Design review: a minibinder against a Streptomyces aminotransferase

The target is an aminotransferase from Streptomyces; the sequence shown may be only one domain of it.

Target sequence: MRAWRDEPLPDDLRGHAGLLVLGGSVNCRDDGSAPWLPRVRTLVREAVAGGVPLLGICLGGQIVADALGGSVVTRTRGPELGAVPLRRLVAADGDPVLGGVPEGAPAAQWHWDEVDRLPAGAVPLLGGDDCPYQAFRVGHAGWALQFHPEAGVGTVARWAEADDAQVRADGGDPVAVVASVREAEPRLRTVWGAVSEAWGAVVLTHAGAAAAGV

Starting minibinder: GERRLVRILIEPPVDDDRDEDDDRRELRRRLADLSPEDRRELRRFMEHVPEDANRGHVSVDVPADEVARAVRTAIRYSIIIPLLLAGFRGLLA

Folding the sequences together gives this model.
Amino acid sequence: MRAWRDEPLPDDLRGHAGLLVLGGSVNCRDDGSAPWLPRVRTLVREAVAGGVPLLGICLGGQIVADALGGSVVTRTRGPELGAVPLRRLVAADGDPVLGGVPEGAPAAQWHWDEVDRLPAGAVPLLGGDDCPYQAFRVGHAGWALQFHPEAGVGTVARWAEADDAQVRADGGDPVAVVASVREAEPRLRTVWGAVSEAWGAVVLTHAGAAAAGV
Amino acid sequence: GERRLVRILIEPPVDDDRDEDDDRRELRRRLADLSPEDRRELRRFMEHVPEDANRGHVSVDVPADEVARAVRTAIRYSIIIPLLLAGFRGLLA
Repeated sequence: MRAWRDEPLPDDLRGHAGLLVLGGSVNCRDDGSAPWLPRVRTLVREAVAGGVPLLGICLGGQIVADALGGSVVTRTRGPELGAVPLRRLVAADGDPVLGGVPEGAPAAQWHWDEVDRLPAGAVPLLGGDDCPYQAFRVGHAGWALQFHPEAGVGTVARWAEADDAQVRADGGDPVAVVASVREAEPRLRTVWGAVSEAWGAVVLTHAGAAAAGV
Repeated sequence: GERRLVRILIEPPVDDDRDEDDDRRELRRRLADLSPEDRRELRRFMEHVPEDANRGHVSVDVPADEVARAVRTAIRYSIIIPLLLAGFRGLLA
């Protein structure tokens, strides 16, 4: 086992103004391979219960769903890969993080699993024809995204190189996938840069209220 | 000014077959693709990360007017940051 398995995860979010849970390669239910998963689920629950701003990305978004009683499954139709247009849902109107995302906005996708049932009380914000729960809100201050706002063409090209055999075996075209991201890259940076800014503003507003003692 | 503490959880790698030379080569490739401005942005972020932080999580304490930049940087470089924290922070300098 790698040295990271010996390092403790934080016990709580005391003093923190935000929690960002990023992506990775493990299955969100495989505690045997990833013994840190139970502690991350606890931190997610603490953030939502305490109103601490939360953003989960790809694996992090699946962990949010799983931690709060939703369901994550392996896709039977194979992976969702490349720049995929998102569908704006009515609840996105006025959402402080995703409200500015336009209909048809492209998102960089690289996933074999998906949320197939949202946590109770979750609000779907973005959808898609192939993956129905692309983004959702939990509580007042938690957001989960299935896609990779951090991924540009260089990142996706390296994933396509690393996973070339698996992508082809699953019926995908690594060259076409990379090309789709290259074509969309200026829009990807603009749209998801703005979303990152918006979540940062939620964090700042929360920390300002906490500092004022209200 | 005022500062904000943001906790960032980054999945540790699970590939037991990777060695330090593979990680160093991967990090050098990714750093070579960065513009000078992107490299400066990443360096600024890493200045708020304790020198002994591990790959699995980091808490950043940033000025309030830098929270959005710190969040964007963490999201954008989420693959690079664990490599830096695996003992290769010096390659960013």

All structures and all effects on binding described here were computed, and none was measured in the laboratory.

The first variant changed I8N, in the middle of the binder's first strand, with the starting design as the incumbent. The predicted effect was strongly negative, and the starting design stayed in place. In the incumbent, I8 lay against the target's L20 and L22, two greasy side chains on a strand. With asparagine there, the model no longer settled on a trustworthy placement for the binder, so no new contacts can be read. A likely reason is polarity: an amide is a poor partner for two leucines, and it gives up the apolar contact that isoleucine supplied.

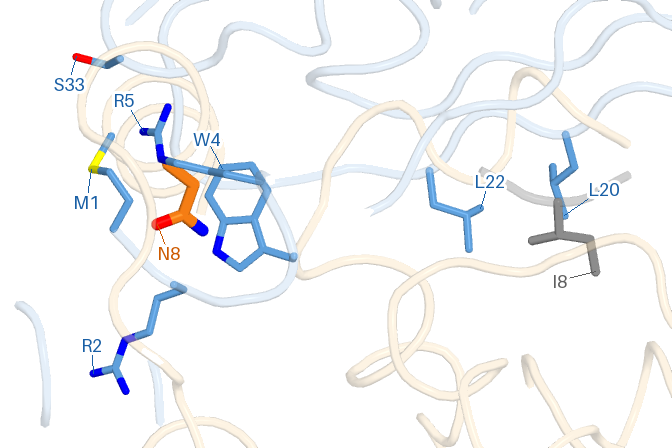
I8N, with the variant laid onto the earlier design's pose: the old side chain is gray, the new one orange, and the target's residues, including L20 and L22, are blue. Dashes in these pictures mark polar contacts in a single prediction; the text goes by what most predictions agree on, which may be fewer bonds.

The next variant carried R18D, in the binder loop that follows the first strand. It was far inferior to the incumbent by the score, so the change was dropped. R18 had only grazed the target's R2, and D18 made no lasting contact at all. The binder also moved as a whole. Its R4 reached the target's A210 and its R7 hydrogen-bonded to the backbone of P10, while P12 lost its contact with the target's W4. The binder's D19 also ended up near the target's E161, a pairing of like charges that may have counted against the new pose. Such a large drop is still not explained by the little that R18 itself was touching.

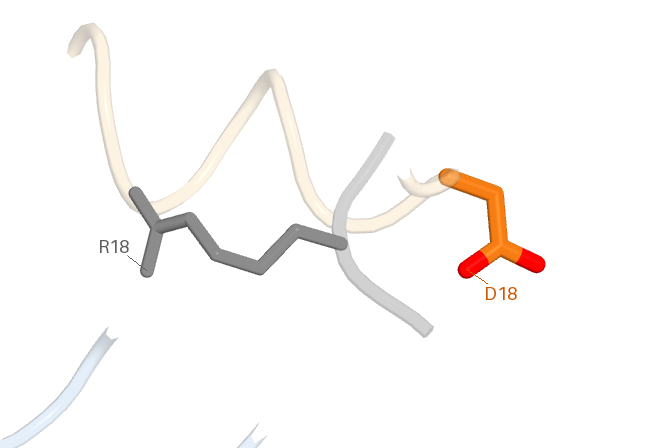
R18D, with the old binder laid onto the new pose; no target residue lies close enough to be drawn.

A74M came next, on the binder's third helix, which runs along the target surface. The predicted effect was again strongly negative, and the incumbent was kept. A74 had skimmed the target's L20 and L22. The methionine, though apolar, found no stable contact of its own, and the binder shifted. P12 lost the target's W4, and R30 left the neighborhood of the target's R158 for that of R189, another arginine. The simplest inference is one of size: a long side chain may not fit where alanine did.

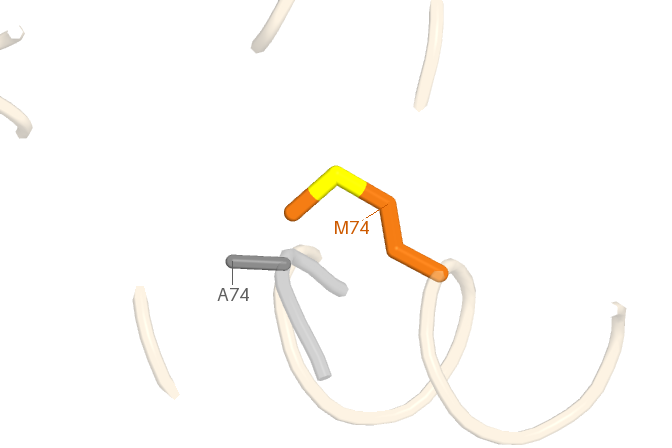
A74M, with the old binder laid onto the new pose; no target residue lies close enough to be drawn.

The same position was then tested with a polar side chain, A74Q. This variant was inferior to the incumbent, though by less than the methionine variant, and it was not carried forward. Q74 did gain something locally: it lay against the target's E150 and hydrogen-bonded to that residue's backbone. The binder shifted once more, however. D33 gave up its salt bridge with the target's R158, D23 formed one with the same arginine, and L5 moved off the target's H16. Glutamine is also much larger than alanine, so size remains a plausible common cause, and one new hydrogen bond did not make up for it in the prediction.

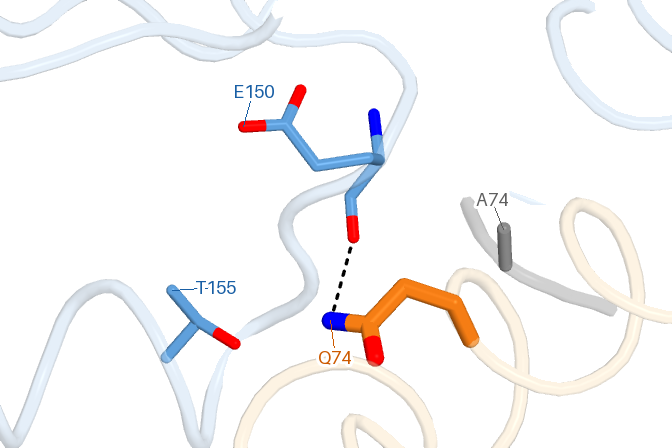
A74Q, with the old binder laid onto the new pose, beside the target's E150 and T155.

D38E lengthened an acidic side chain on the binder's second helix by one carbon. The predicted effect was positive, and this variant became the incumbent. D38 had made no lasting contact with the target, whereas E38 formed a salt bridge with the target's R189. Opposite charges suit each other, and the extra length may be what let the acid reach. Whether the salt bridge itself produced the gain cannot be settled from this change alone.

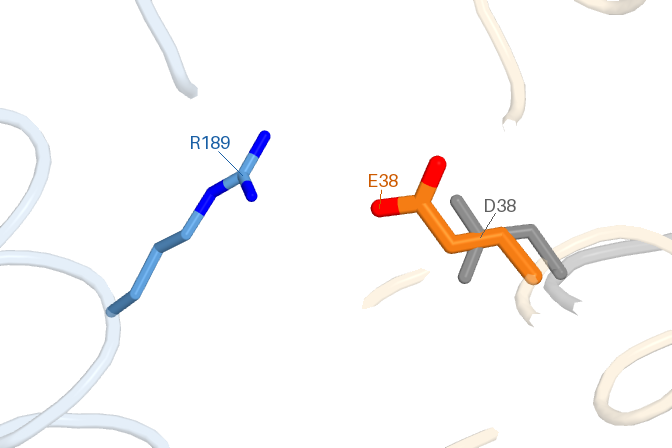
D38E, beside the target's R189.

S78P was tried on the third helix, now against the incumbent with E38. It was inferior by the score, and the incumbent stood. S78 had lain against the target's L22, while P78 rested on T155 instead. There were gains elsewhere, with the binder's I10 reaching L22 and R72 forming a salt bridge with the target's E150. There were losses too: R30 dropped a hydrogen bond to T155, N54 dropped one to E7, and P13 came away from R2. Proline fits poorly within a helix because it lacks the backbone hydrogen that helices use, which may have contributed.

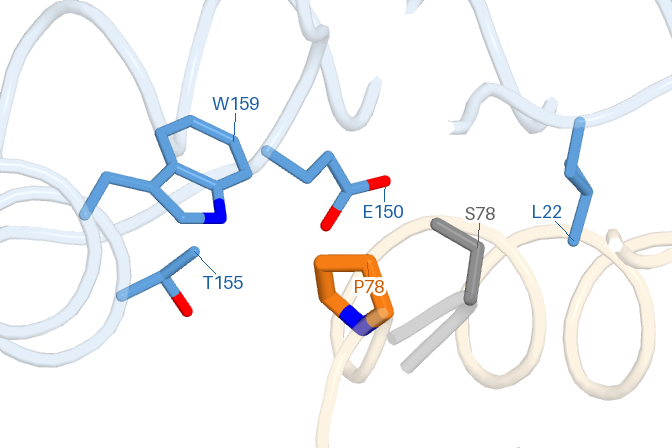
S78P, beside the target's L22, E150, T155 and W159.

H57Y altered the binder's second strand, swapping one aromatic ring for a larger one. The predicted effect was negative, and H57 was retained. The histidine had lain against the target's L9 and P10; the tyrosine kept L9, lost P10 and touched V40. At the start of the first strand, R4 lost its contacts with the target's A17 and L204, including a hydrogen bond to the backbone of L204. Tyrosine's greater bulk may have disturbed a fit that histidine allowed, though the contacts do not prove it.

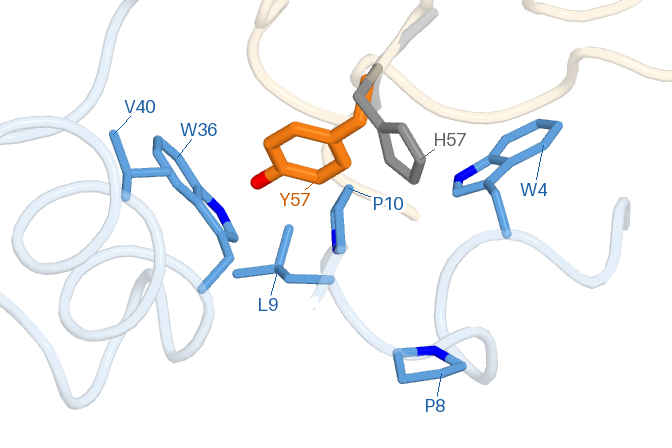
H57Y, beside target residues that include L9, P10 and V40.

E11K reversed a charge near the end of the binder's first strand. This variant was far inferior to the incumbent and was set aside. E11 had lain against the target's G24 and W36 and hydrogen-bonded to S25, both to its side chain and to its backbone. K11 kept only G24, and R4 again lost A17 and L204. The likeliest reading is that lysine, with the opposite charge, could not take over the glutamate's interactions with S25.

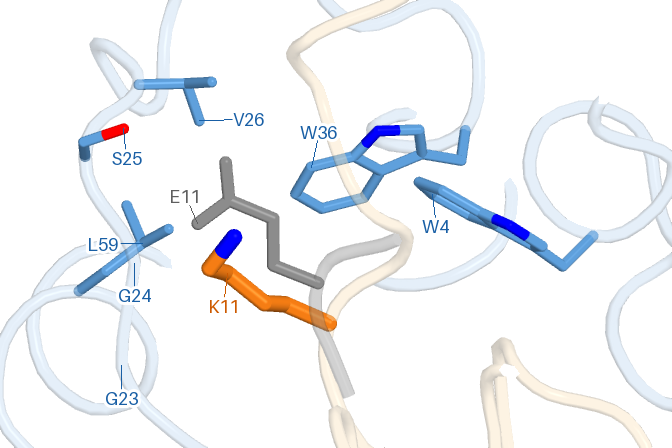
E11K, beside target residues that include G24, S25 and W36.

V6N put an amide into the first strand, two positions before I8. The predicted effect was strongly negative, and the incumbent did not change. V6 had rested on the target's G18. With N6, the model gave no placement it could stand behind, so the new contacts are unknown. As a cautious inference, replacing an apolar side chain with a polar one did not suit this stretch of the strand.

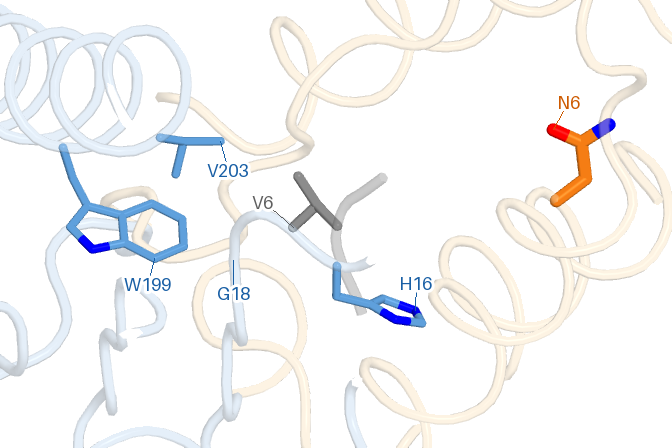
V6N, with the variant laid onto the earlier design's pose, beside the target's H16, G18, W199 and V203.

L5V, one residue earlier, trimmed an apolar side chain without changing its character. The predicted effect was neutral, and the incumbent was kept. V5 let go of the target's G15 but still touched H16, and the backbone-to-backbone hydrogen bond with A17 survived. Small exchanges occurred around it: V6 gained W199, I79 gained T155, and P13 traded R2 for M1. Since valine is also apolar and only slightly smaller, an even result is unsurprising.

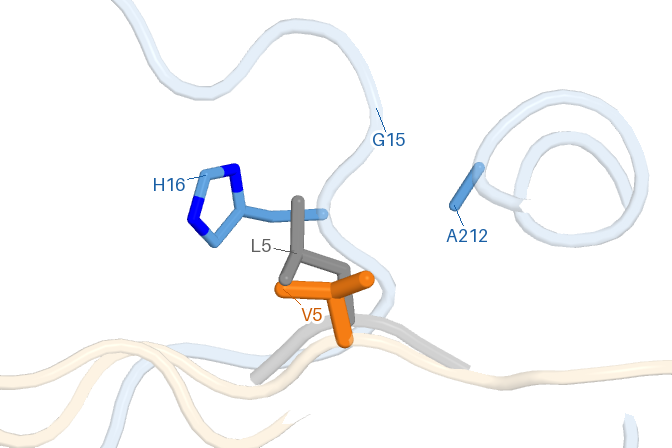
L5V, beside the target's G15, H16 and A212.

I79L, near the end of the run of third-helix contacts, replaced one apolar side chain with another of the same size but a different shape. It was inferior by the score and was not adopted. I79 had rested on the target's E150 and W159; L79 lost both and touched T155. P13 also lost R2 and R72 lost G193, while R55 gained A3. The loss of contact with the large aromatic W159 is a reasonable suspect, and it suggests that shape matters here as well as greasiness.

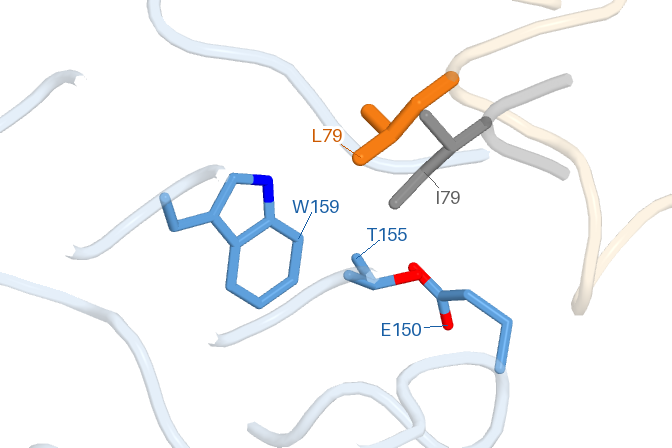
I79L, beside the target's E150, T155 and W159.

P13E placed an acid in the loop just after the first strand. The predicted effect was negative, and P13 stayed. The proline had lain against the target's R2. The glutamate might have been expected to pair with that arginine, yet it made no lasting contact with the target. Nearby, E11 lost both of its hydrogen bonds to S25, and R72 lost G193. The variant may have suffered from exchanging an apolar contact for a charge that found no partner.

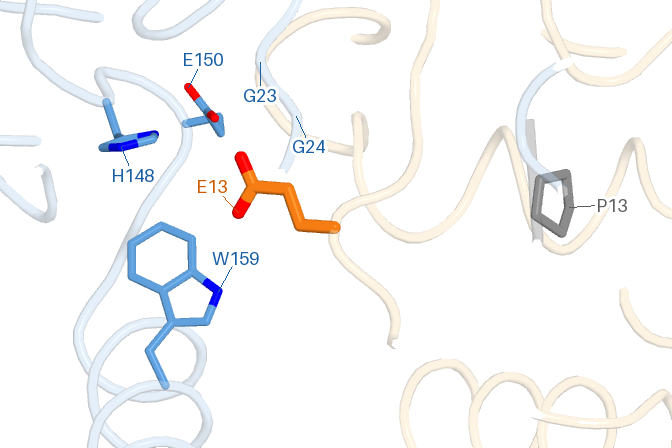
P13E, with the old binder laid onto the new pose, beside the target's G23, G24, H148, E150 and W159.

E11I returned to the position where lysine had been tried, this time with an apolar side chain. The variant was superior by the score and became the incumbent, now carrying D38E and E11I. The contacts changed extensively. E11's hold on G24, S25 and W36 disappeared, and I11 settled against the target's L9, L19 and V40, with backbone-to-backbone hydrogen bonds to L20 and L22. In the starting design, L9 had made those same backbone bonds, so the first strand appears to have slid along the target by about two residues. Consistent with this, I8 now touched G18, R7 paired with the backbone of A17, and V6 moved to A207. R4 lost A17 and L204, as it had in the lysine variant, so that loss alone need not be harmful. The probable benefit is that isoleucine suits a greasy patch of leucines and valine, which neither charged side chain could do as well.

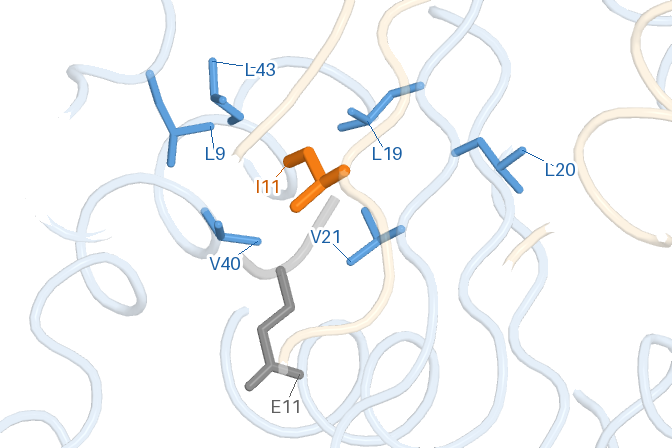
E11I, with the old binder laid onto the new pose, beside the target's L9, L19, L20, V21, V40 and L43.

A64S added a hydroxyl in a binder loop near the edge of the interface. The predicted effect was neutral, and A64 was retained. Both the alanine and the serine only brushed the target's L204, and no other contact changed. A small change at a position that touches so little would be expected to matter little.

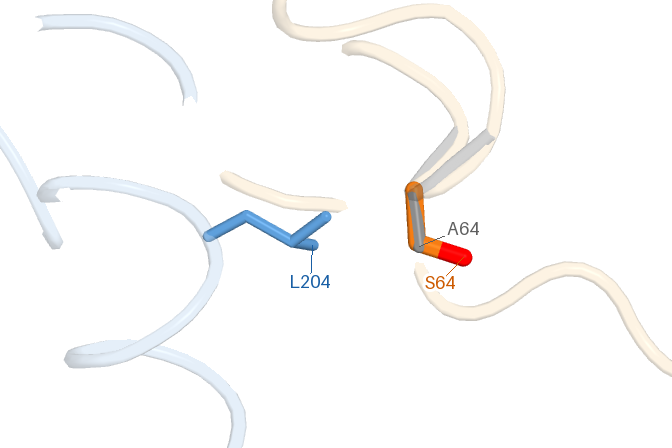
A64S, beside the target's L204.

E38Q tested the second-helix position again by removing the charge gained earlier. The score was about even with the incumbent, so E38 was kept. The salt bridge with the target's R189 was gone, and Q38 made no lasting contact in its place. This weakens the idea that the salt bridge explained the gain from D38E, at least in the shifted pose that followed E11I. The contacts do not say what else did.

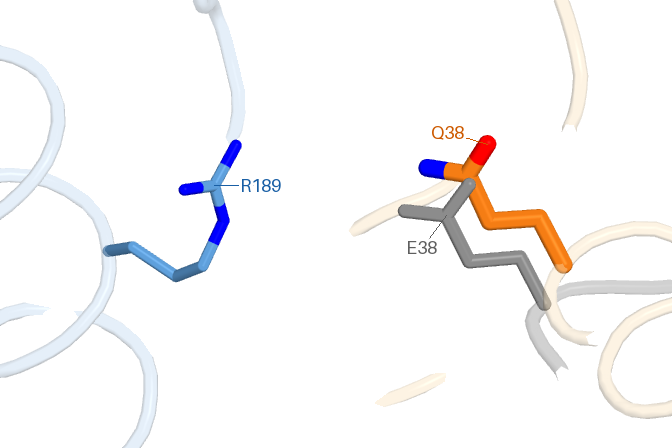
E38Q, beside the target's R189.

P12F changed the residue right after I11, where the first strand gives way to a loop. The predicted effect was positive, and the variant became the incumbent. P12 had hardly met the target's L22, whereas F12 lay firmly against it. Around it, V14 gained a hydrogen bond from its own backbone to the target's W4, D16 touched A3, and H57 reached W4, while R55 lost W4. A large apolar ring beside a leucine is a sensible match and the likeliest source of the gain, though the neighboring contacts may have helped.

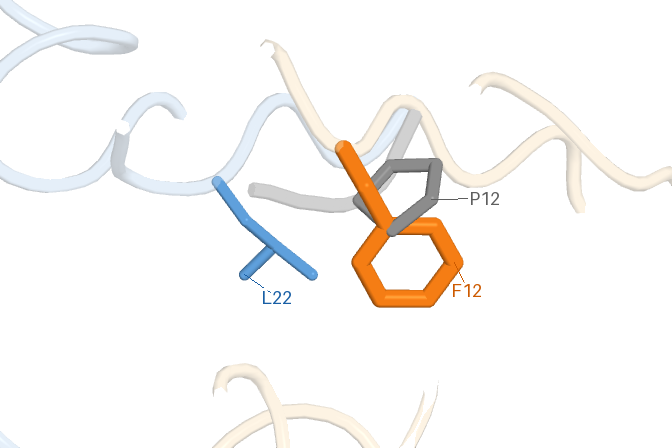
P12F, beside the target's L22.

That variant was the best of the series. It carries D38E, E11I and P12F, and it is predicted to be far superior to the starting design.

Final sequence: GERRLVRILIIFPVDDDRDEDDDRRELRRRLADLSPEERRELRRFMEHVPEDANRGHVSVDVPADEVARAVRTAIRYSIIIPLLLAGFRGLLA

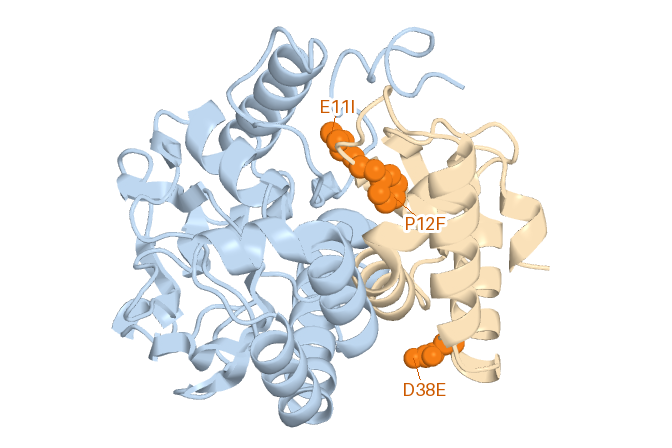
The whole final complex, with the target in pale blue, the binder in pale orange, and the side chains that differ from the start shown as orange spheres.

What the predictions favor for this target is, first, a binder strand that is apolar where it meets the target's own strand. Positions 6, 8 and 11 carry much of this. Asparagine at 6 or 8 cost the model its confident placement, and at 11 isoleucine outdid glutamate while lysine was much worse. In the final design I11 lies among the target's L9, L19, V21 and V40, and its backbone pairs with L20 and L22. Position 5 accepted valine as readily as leucine. Just beyond the strand, position 12 favored a large aromatic side chain against L22. Position 13 favored proline over glutamate; that test came before the strand slid, but in the final design P13 touches L22, G23, W36 and L59, another setting where a charge looks unpromising.

On the third helix, the predictions favor keeping position 74 small, since both methionine and glutamine did worse than alanine and both came with a shifted pose. Position 79 favored isoleucine, which reaches W159, over leucine, and position 78 favored serine over proline. On the second strand, histidine at 57 did better than tyrosine, and in the final design it touches W4, E7 and L9. Arginine at 18 was much preferred to aspartate, for reasons the contacts leave open.

Charge deserves more caution. An acid at 38 can pair with the target's R189, but glutamine did about as well there, so this salt bridge should not be counted on. In the final design the binder's R72 pairs with E197 and R29 with E161, both sensible matches that were never tested by a change. The binder's R30 sits near the target's R158, and its R76 near R189; these like-charge neighbors were not tested either and are natural places to look next. Above all, the predictions advise against polar or charged side chains facing the leucines of the target's strand, and against bulk where the third helix comes close.